# Design review: a nanobody against a Fis family transcriptional regulator

Target, a Fis family transcriptional regulator from Pseudoalteromonas: MRKTDKKKDNTLRKALTRFCNEHCEPLSGFEWLTHVIDWQRADNIKVIVVFTTDEQLRSFLGSQMRPQLEAQLMAVLKAEDLAMHNPKKQIVYDTEQQCKVGHNGNWARRLSHL

Starting nanobody (VHH): QLQLVESGGGLVQPGGSLRLSCEASGFTFSTLINGWYRQAPGKQRELVAFIYRRGTTAYADSVKGRFTISRDNAKNTVYLQMNSLRPEDTAIYYCATRPGGGVGGPDLDLYWGKGTPVTVSS

Backbone model:
Amino acid sequence: MRKTDKKKDNTLRKALTRFCNEHCEPLSGFEWLTHVIDWQRADNIKVIVVFTTDEQLRSFLGSQMRPQLEAQLMAVLKAEDLAMHNPKKQIVYDTEQQCKVGHNGNWARRLSHL
Amino acid sequence: QLQLVESGGGLVQPGGSLRLSCEASGFTFSTLINGWYRQAPGKQRELVAFIYRRGTTAYADSVKGRFTISRDNAKNTVYLQMNSLRPEDTAIYYCATRPGGGVGGPDLDLYWGKGTPVTVSS
């Protein structure tokens, strides 16, 4: 990884951590968030937002908190020069429950196809 | 450096109980997802129980109502209380975690302990 990519990644992680603390942690059922980025194709960034159960995720997806969260996430990424052009494909929602059922709790395997 | 050490396994009669412990060093358990897996002879390693960052628990159907996972963050220890043990619970039990914790990208690879054997036999 180039020194400039490492610096960009550190800045992005700090921004996403603040985003999670301010906007994700208050959400019922939010578990953790991760991002997948190739710094040579940074416009293909994906953000995976993980809830504990399917029921908790379904409740969030049907609420007004979803468009609010997505707007704040896109604003944070834009401030890091990472415009998210296709949020429907680039913001991925998932659950620990689904990972348990489908991948025996192994997130590395579950996310390896991104 | 992350280390996971299991204890509490052994030989027990059907209907008996055991309490497994997993002590971790090198990270804070309150920010990590912790679980127990088991591997019986000739079978694939399977998830037994998880306790998630916010305290929600999940169990394999085969152990629901008999096993209880819990966590003591002050001791960096996770427990698996196993009651009403059956011969089919015979396996090596592994503690597993995803270090890195928090909301900004946990390490996706599972880290494993050495395992502690449990034998349920007459």

The site centers on a target strand running from Glu31 to His35. Around it lie a helix bearing Arg13, Leu16, Thr17 and Cys20, a loop from Glu25 to Phe30, another carrying Thr52 and Thr53, and a partly helical stretch from Glu96 to Leu111.

All structures and binding outcomes here are predictions, with no affinity measurements behind them. Numbering is sequential along each chain and follows no antibody scheme. Each variant is compared with the template, meaning the best design so far.

## R53S

The call for R53S is that predicted binding is sharply down. In the template, Arg53 of CDR2 forms a salt bridge with target Glu25, lies against target Glu31 and hydrogen-bonds to it. Serine is uncharged and probably too short to span these acidic residues. The variant has no reliably modelled pose.

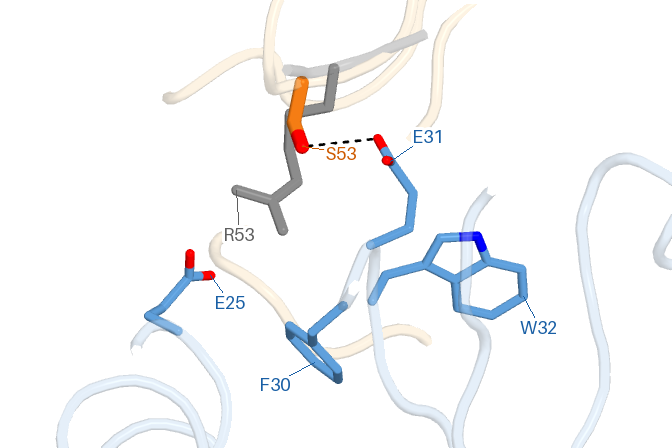
R53S with target Glu25, Phe30, Glu31 and Trp32, showing the old side chain in gray, the new one in orange and target residues in blue. Each close-up shows one of several predicted models, with close polar atoms joined by dashes; the text follows the consensus of the predictions, so the two can differ.

## R54W

For R54W, the computed verdict is a large loss. Arg54, also in CDR2, pairs with target Glu25 and hydrogen-bonds to the backbone of target Glu25, Leu27 and Phe30. Tryptophan lacks both the charge and the fan of hydrogen-bond donors, which may be why no convincing complex emerges.

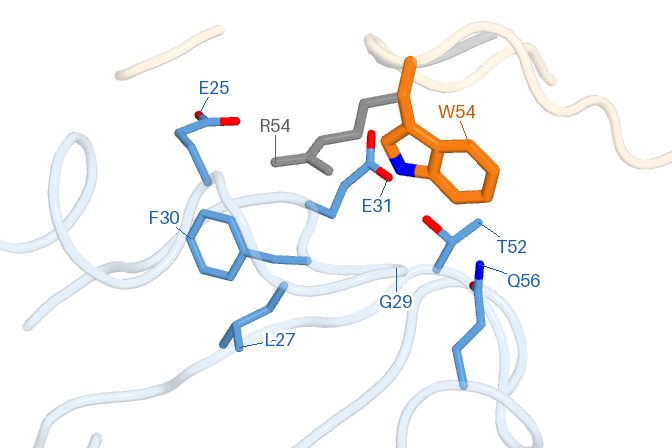
R54W laid onto the template's pose, with target Glu25, Leu27 and Phe30.

## P106E

If you make P106E, predicted binding goes up. Pro106 in CDR3 rests on target Trp32, whereas glutamate only grazes target Lys6 and Arg13. Nearby, binder Gly102 gains a backbone hydrogen bond with target Leu33, and binder Val103 trades target Glu25 for Thr17 and Leu33. The benefit may come from placing an acid near basic residues, from freeing the loop of proline's constraint, or from both. P106E joins the template.

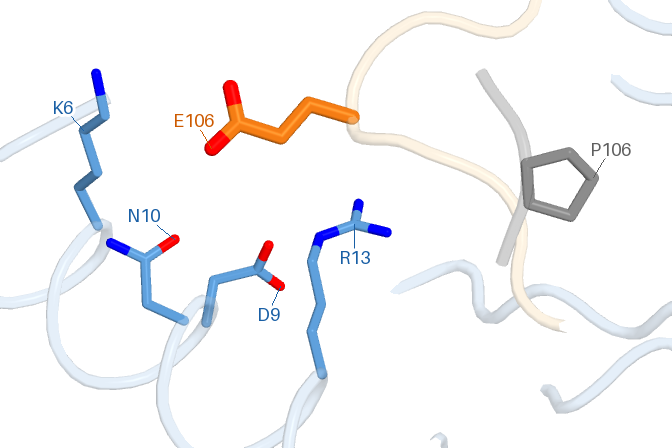
P106E with the old binder laid onto the new pose, beside target Lys6, Asp9, Asn10 and Arg13.

## I33N

As far as modelled binding goes, I33N is detrimental. Ile33 in CDR1 only brushes target Glu31, Trp32 and Glu96, and asparagine adds a hydrogen bond to that Glu31. Other contacts shift both ways: binder Arg53, for example, gains a salt bridge to target Glu31 but loses its own backbone's bond to it. The new polar contacts may not repay the cost of stripping water from an amide.

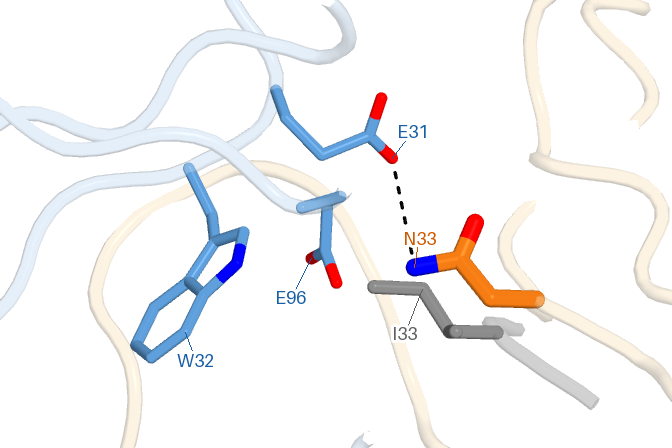
I33N with target Glu31, Trp32 and Glu96.

## G104L

The G104L variant is predicted to bind about as well as the template. Leucine keeps this CDR3 position's backbone pairing with target Leu33, adds a backbone hydrogen bond to target Thr34 and leans on target Trp32. The extra contacts bring no clear benefit, so the template keeps glycine.

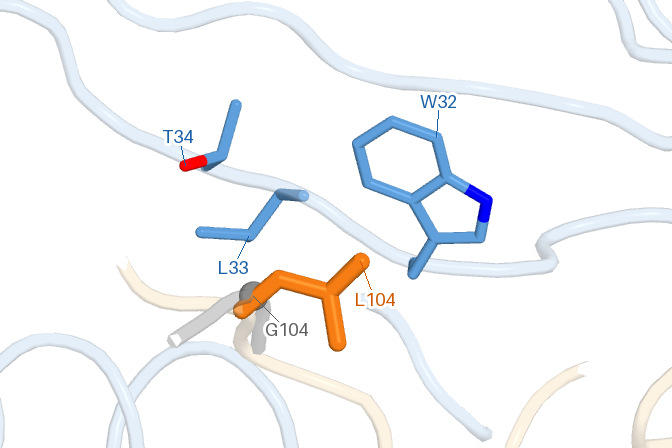
G104L beside target Trp32, Leu33 and Thr34.

## L108M

The call for L108M is a steep drop in predicted binding. Leu108 in CDR3 sits against target Trp32 and Ala108, while the methionine variant cannot be placed with confidence. Both side chains are hydrophobic, which suggests that this patch needs the branched, less flexible shape of leucine.

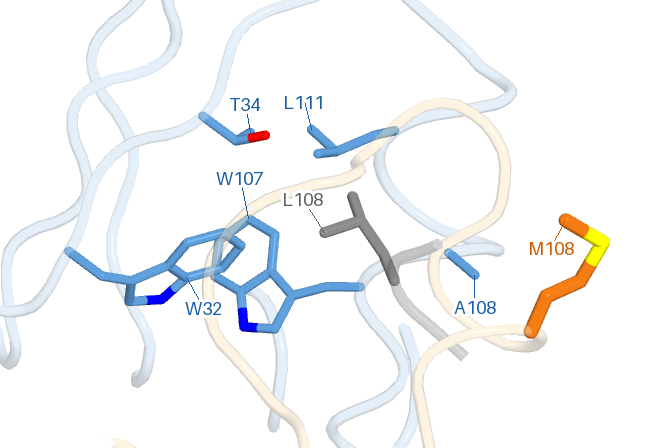
L108M laid onto the template's pose, with target Trp32, Trp107, Ala108 and Leu111.

## Y52H

For Y52H, the predicted verdict is a heavy loss. Tyr52 in CDR2 touches target Glu31, Thr52 and Glu96, linking separate parts of the target chain. The smaller, more polar histidine ring probably fills that junction poorly, though the variant's pose is too uncertain to show it.

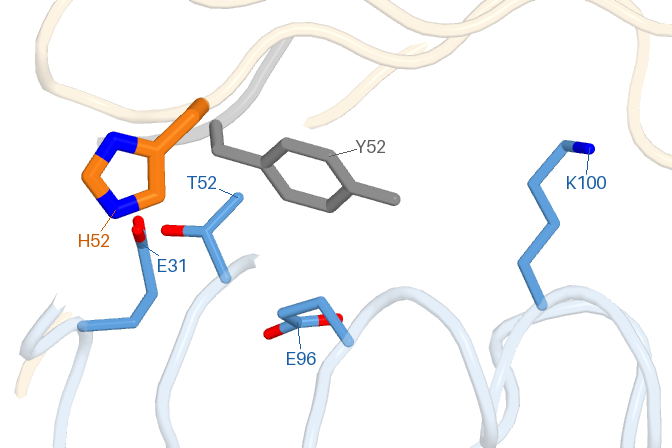
Y52H laid onto the template's pose, with target Glu31, Thr52, Glu96 and Lys100.

## R53Q

If you make R53Q, expected binding falls a long way. Glutamine offers more reach than serine and can hydrogen-bond, but it cannot replace the salt bridge from binder Arg53 to target Glu25. Again no dependable pose results, so a long polar side chain appears insufficient.

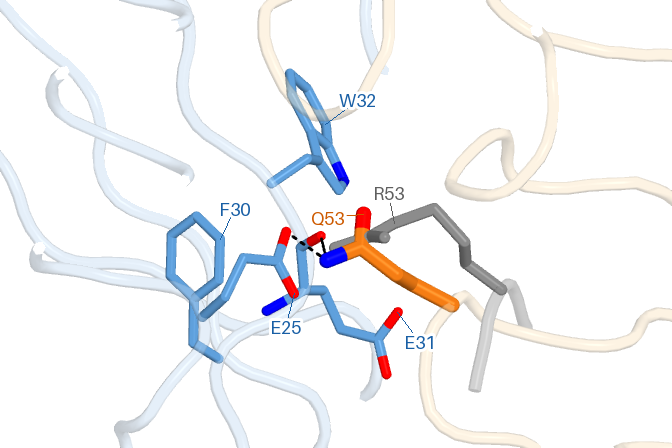
R53Q with target Glu25, Phe30, Glu31 and Trp32.

## G102F

For predicted binding, G102F is beneficial. Gly102 in CDR3 offers only a backbone hydrogen bond with target Leu33. Phenylalanine lies between the target helix (Arg13, Leu16, Thr17, Cys20) and strand (Leu33, Thr34, His35), taking over contacts from binder Val103. Filling this largely nonpolar groove plausibly outweighs the lost backbone bond. The template now carries P106E and G102F.

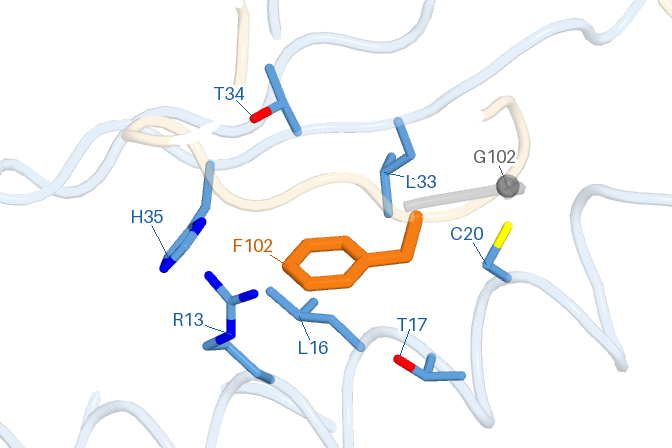
G102F among target Arg13, Leu16, Thr17, Cys20, Leu33 and His35.

## R98Y

The R98Y variant is modelled as a weaker binder than the template. Arg98, near the start of CDR3, forms a salt bridge with target Glu96. Tyrosine instead rests against target Trp107 and hydrogen-bonds to the backbone of target Gly105 and Trp107. These contacts apparently fall short of replacing the charge pair.

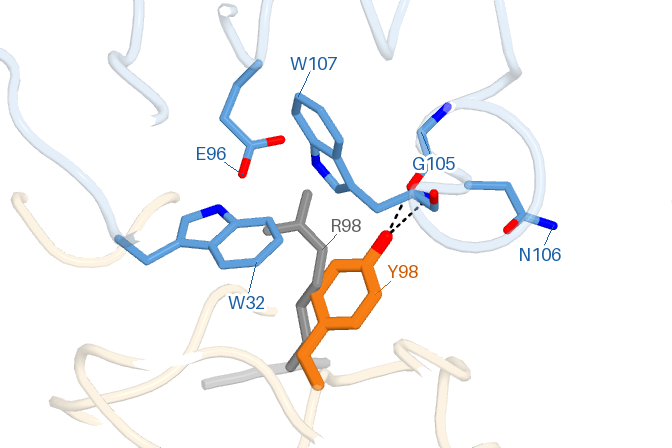
R98Y with target Trp32, Glu96, Gly105 and Trp107.

## Y52K

The call for Y52K is that computed binding is far down. Lysine might seem a match for target Glu31 and Glu96, which flank binder Tyr52, yet the variant finds no trustworthy pose. The position seems to depend on the broad packing surface of tyrosine, for which a positive charge is no substitute.

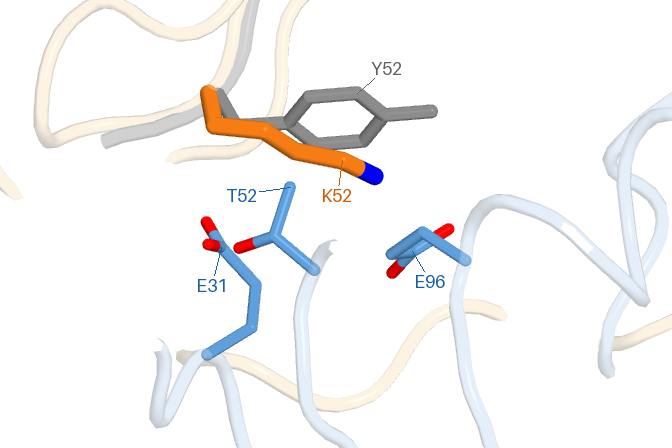
Y52K laid onto the template's pose, with target Glu31, Thr52 and Glu96.

## G101H

For G101H, the modelled verdict is a loss. Gly101 in CDR3 pairs its backbone with those of target Glu31 and Leu33. Histidine gives up those bonds and only skims target Trp32. A side chain here probably keeps the loop from lying close along the strand.

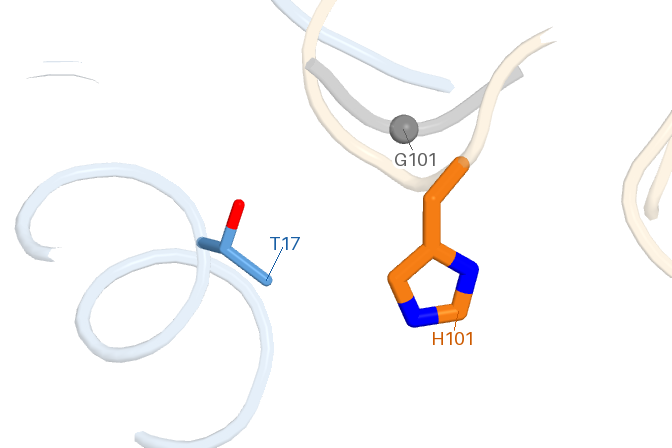
G101H with the old binder laid onto the new pose, near target Thr17.

## Y52T

If you make Y52T, predicted binding goes down sharply. The new threonine still touches target Glu31 and adds a hydrogen bond to it, but it no longer reaches target Thr52 or Glu96. Binder Phe50 picks up contact with that Glu96 without rescuing the variant, which again points to the value of the full tyrosine side chain.

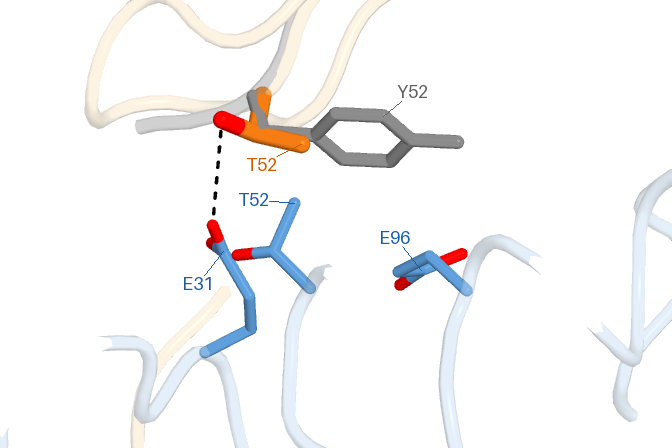
Y52T with target Glu31, Thr52 and Glu96.

## R53H

In terms of expected binding, R53H is detrimental. In the current template, Arg53 forms salt bridges with target Glu25 and Glu31. Histidine loses both, though it lies against target Glu31 and hydrogen-bonds to it. That may explain why the penalty is milder than for serine or glutamine, although those mutations sit on earlier templates.

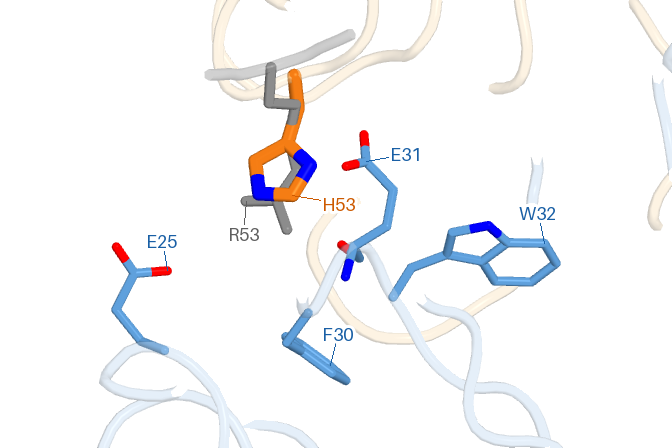
R53H with target Glu25, Phe30, Glu31 and Trp32.

## T56K

The T56K variant is predicted to bind more weakly than the template. Thr56 in CDR2 contacts target Thr52, and lysine extends that contact to target Thr53 without finding a salt-bridge partner. Meanwhile target Glu31 loses its packing with binder Tyr52 and its salt bridge with binder Arg53, so the longer side chain may unsettle CDR2.

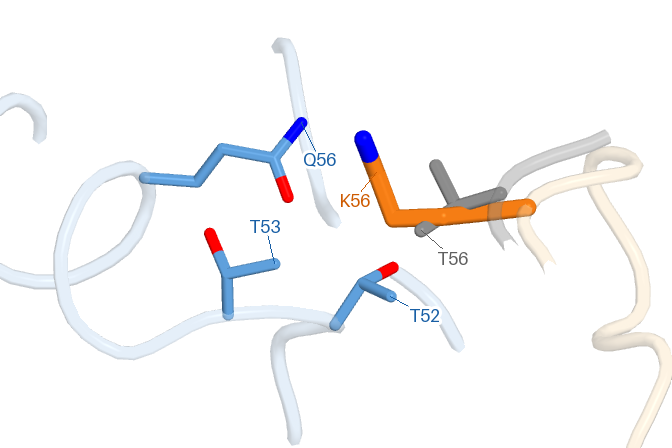
T56K beside target Thr52, Thr53 and Gln56.

## R98F

The call for R98F is a large fall in predicted binding. Phenylalanine exchanges the salt bridge to target Glu96 for packing against target Trp32 and Trp107. It fares worse than tyrosine on the same template, plausibly because it has no hydroxyl to make compensating hydrogen bonds.

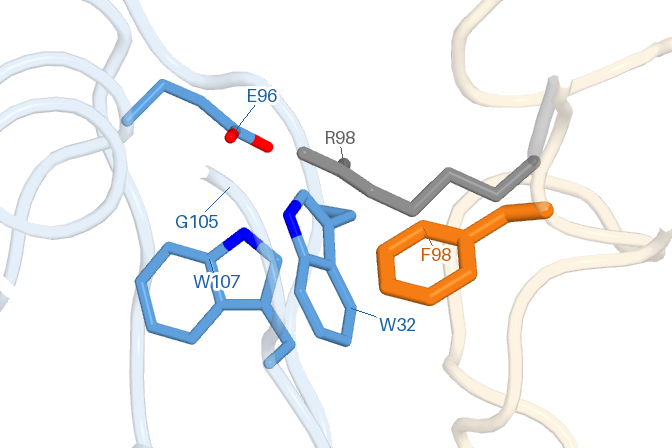
R98F with target Trp32, Glu96, Gly105 and Trp107.

## G101N

For G101N, the computed verdict is a loss. Like histidine, asparagine forfeits the backbone bonds to target Glu31 and Leu33 for a glancing contact with target Trp32. The same result from a smaller residue suggests that the loop needs the compactness or backbone freedom of glycine.

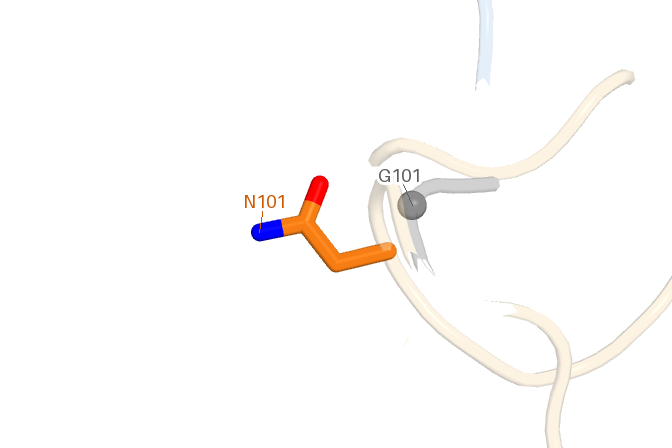
G101N with the old binder laid onto the new pose and no target residue close enough to draw.

## L32Y

If you make L32Y, predicted binding goes up. Neither leucine nor tyrosine at this CDR1 position keeps steady contact with the target. Elsewhere, binder Lys64 no longer sits near the like charge of target Lys100, but CDR3 also loses a backbone bond to target His35 and the salt bridge from its Asp107 to target Arg13. The contacts do not clearly explain the gain. L32Y is carried forward.

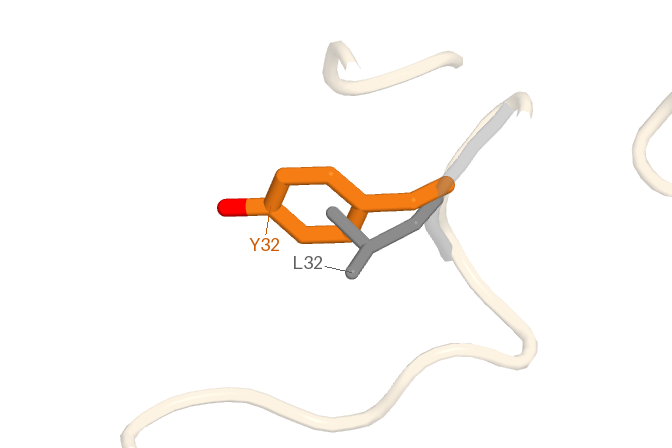
L32Y, with no target residue close enough to draw.

## P106E, G102F and L32Y together

The best design overall combines these three mutations. It is predicted to bind far better than the starting nanobody, and its interface is modelled with confidence.

Final sequence: QLQLVESGGGLVQPGGSLRLSCEASGFTFSTYINGWYRQAPGKQRELVAFIYRRGTTAYADSVKGRFTISRDNAKNTVYLQMNSLRPEDTAIYYCATRPGGFVGGEDLDLYWGKGTPVTVSS

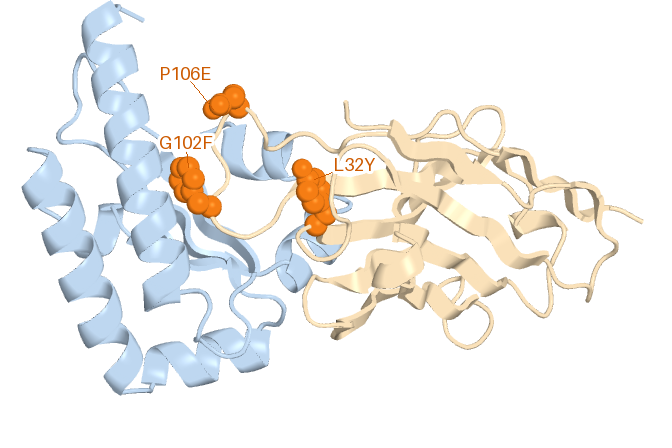
The final complex, with the target in pale blue, the binder in pale orange and the side chains from L32Y, G102F and P106E as orange spheres.

## What this target wants from a binder

The predictions favor arginines facing the target's acids: binder Arg53 at target Glu25 and Glu31, binder Arg54 at target Glu25 and the adjoining loop backbone, and binder Arg98 at target Glu96. They also favor tyrosine at binder position 52, where histidine, lysine and threonine all cost heavily.

In CDR3, the models prefer Gly101 for backbone pairing with the target strand, Phe102 to fill the groove between helix and strand, and Leu108 on the patch formed by target Trp32, Trp107, Ala108 and Leu111. Glutamate is preferred to proline at binder position 106, and it forms a salt bridge with target Arg13 in the final complex. Binder Tyr32 is favored without steady contact. Framework residues Tyr37, Arg45 and Leu47 meet target Asn104, but no variant tests them.

The predictions argue against removing the three CDR arginines above, adding a side chain at binder position 101, or introducing asparagine at 33, lysine at 56 or methionine at 108. They give little reason to chase extra contacts at the expense of an existing salt bridge, backbone pairing or close hydrophobic fit.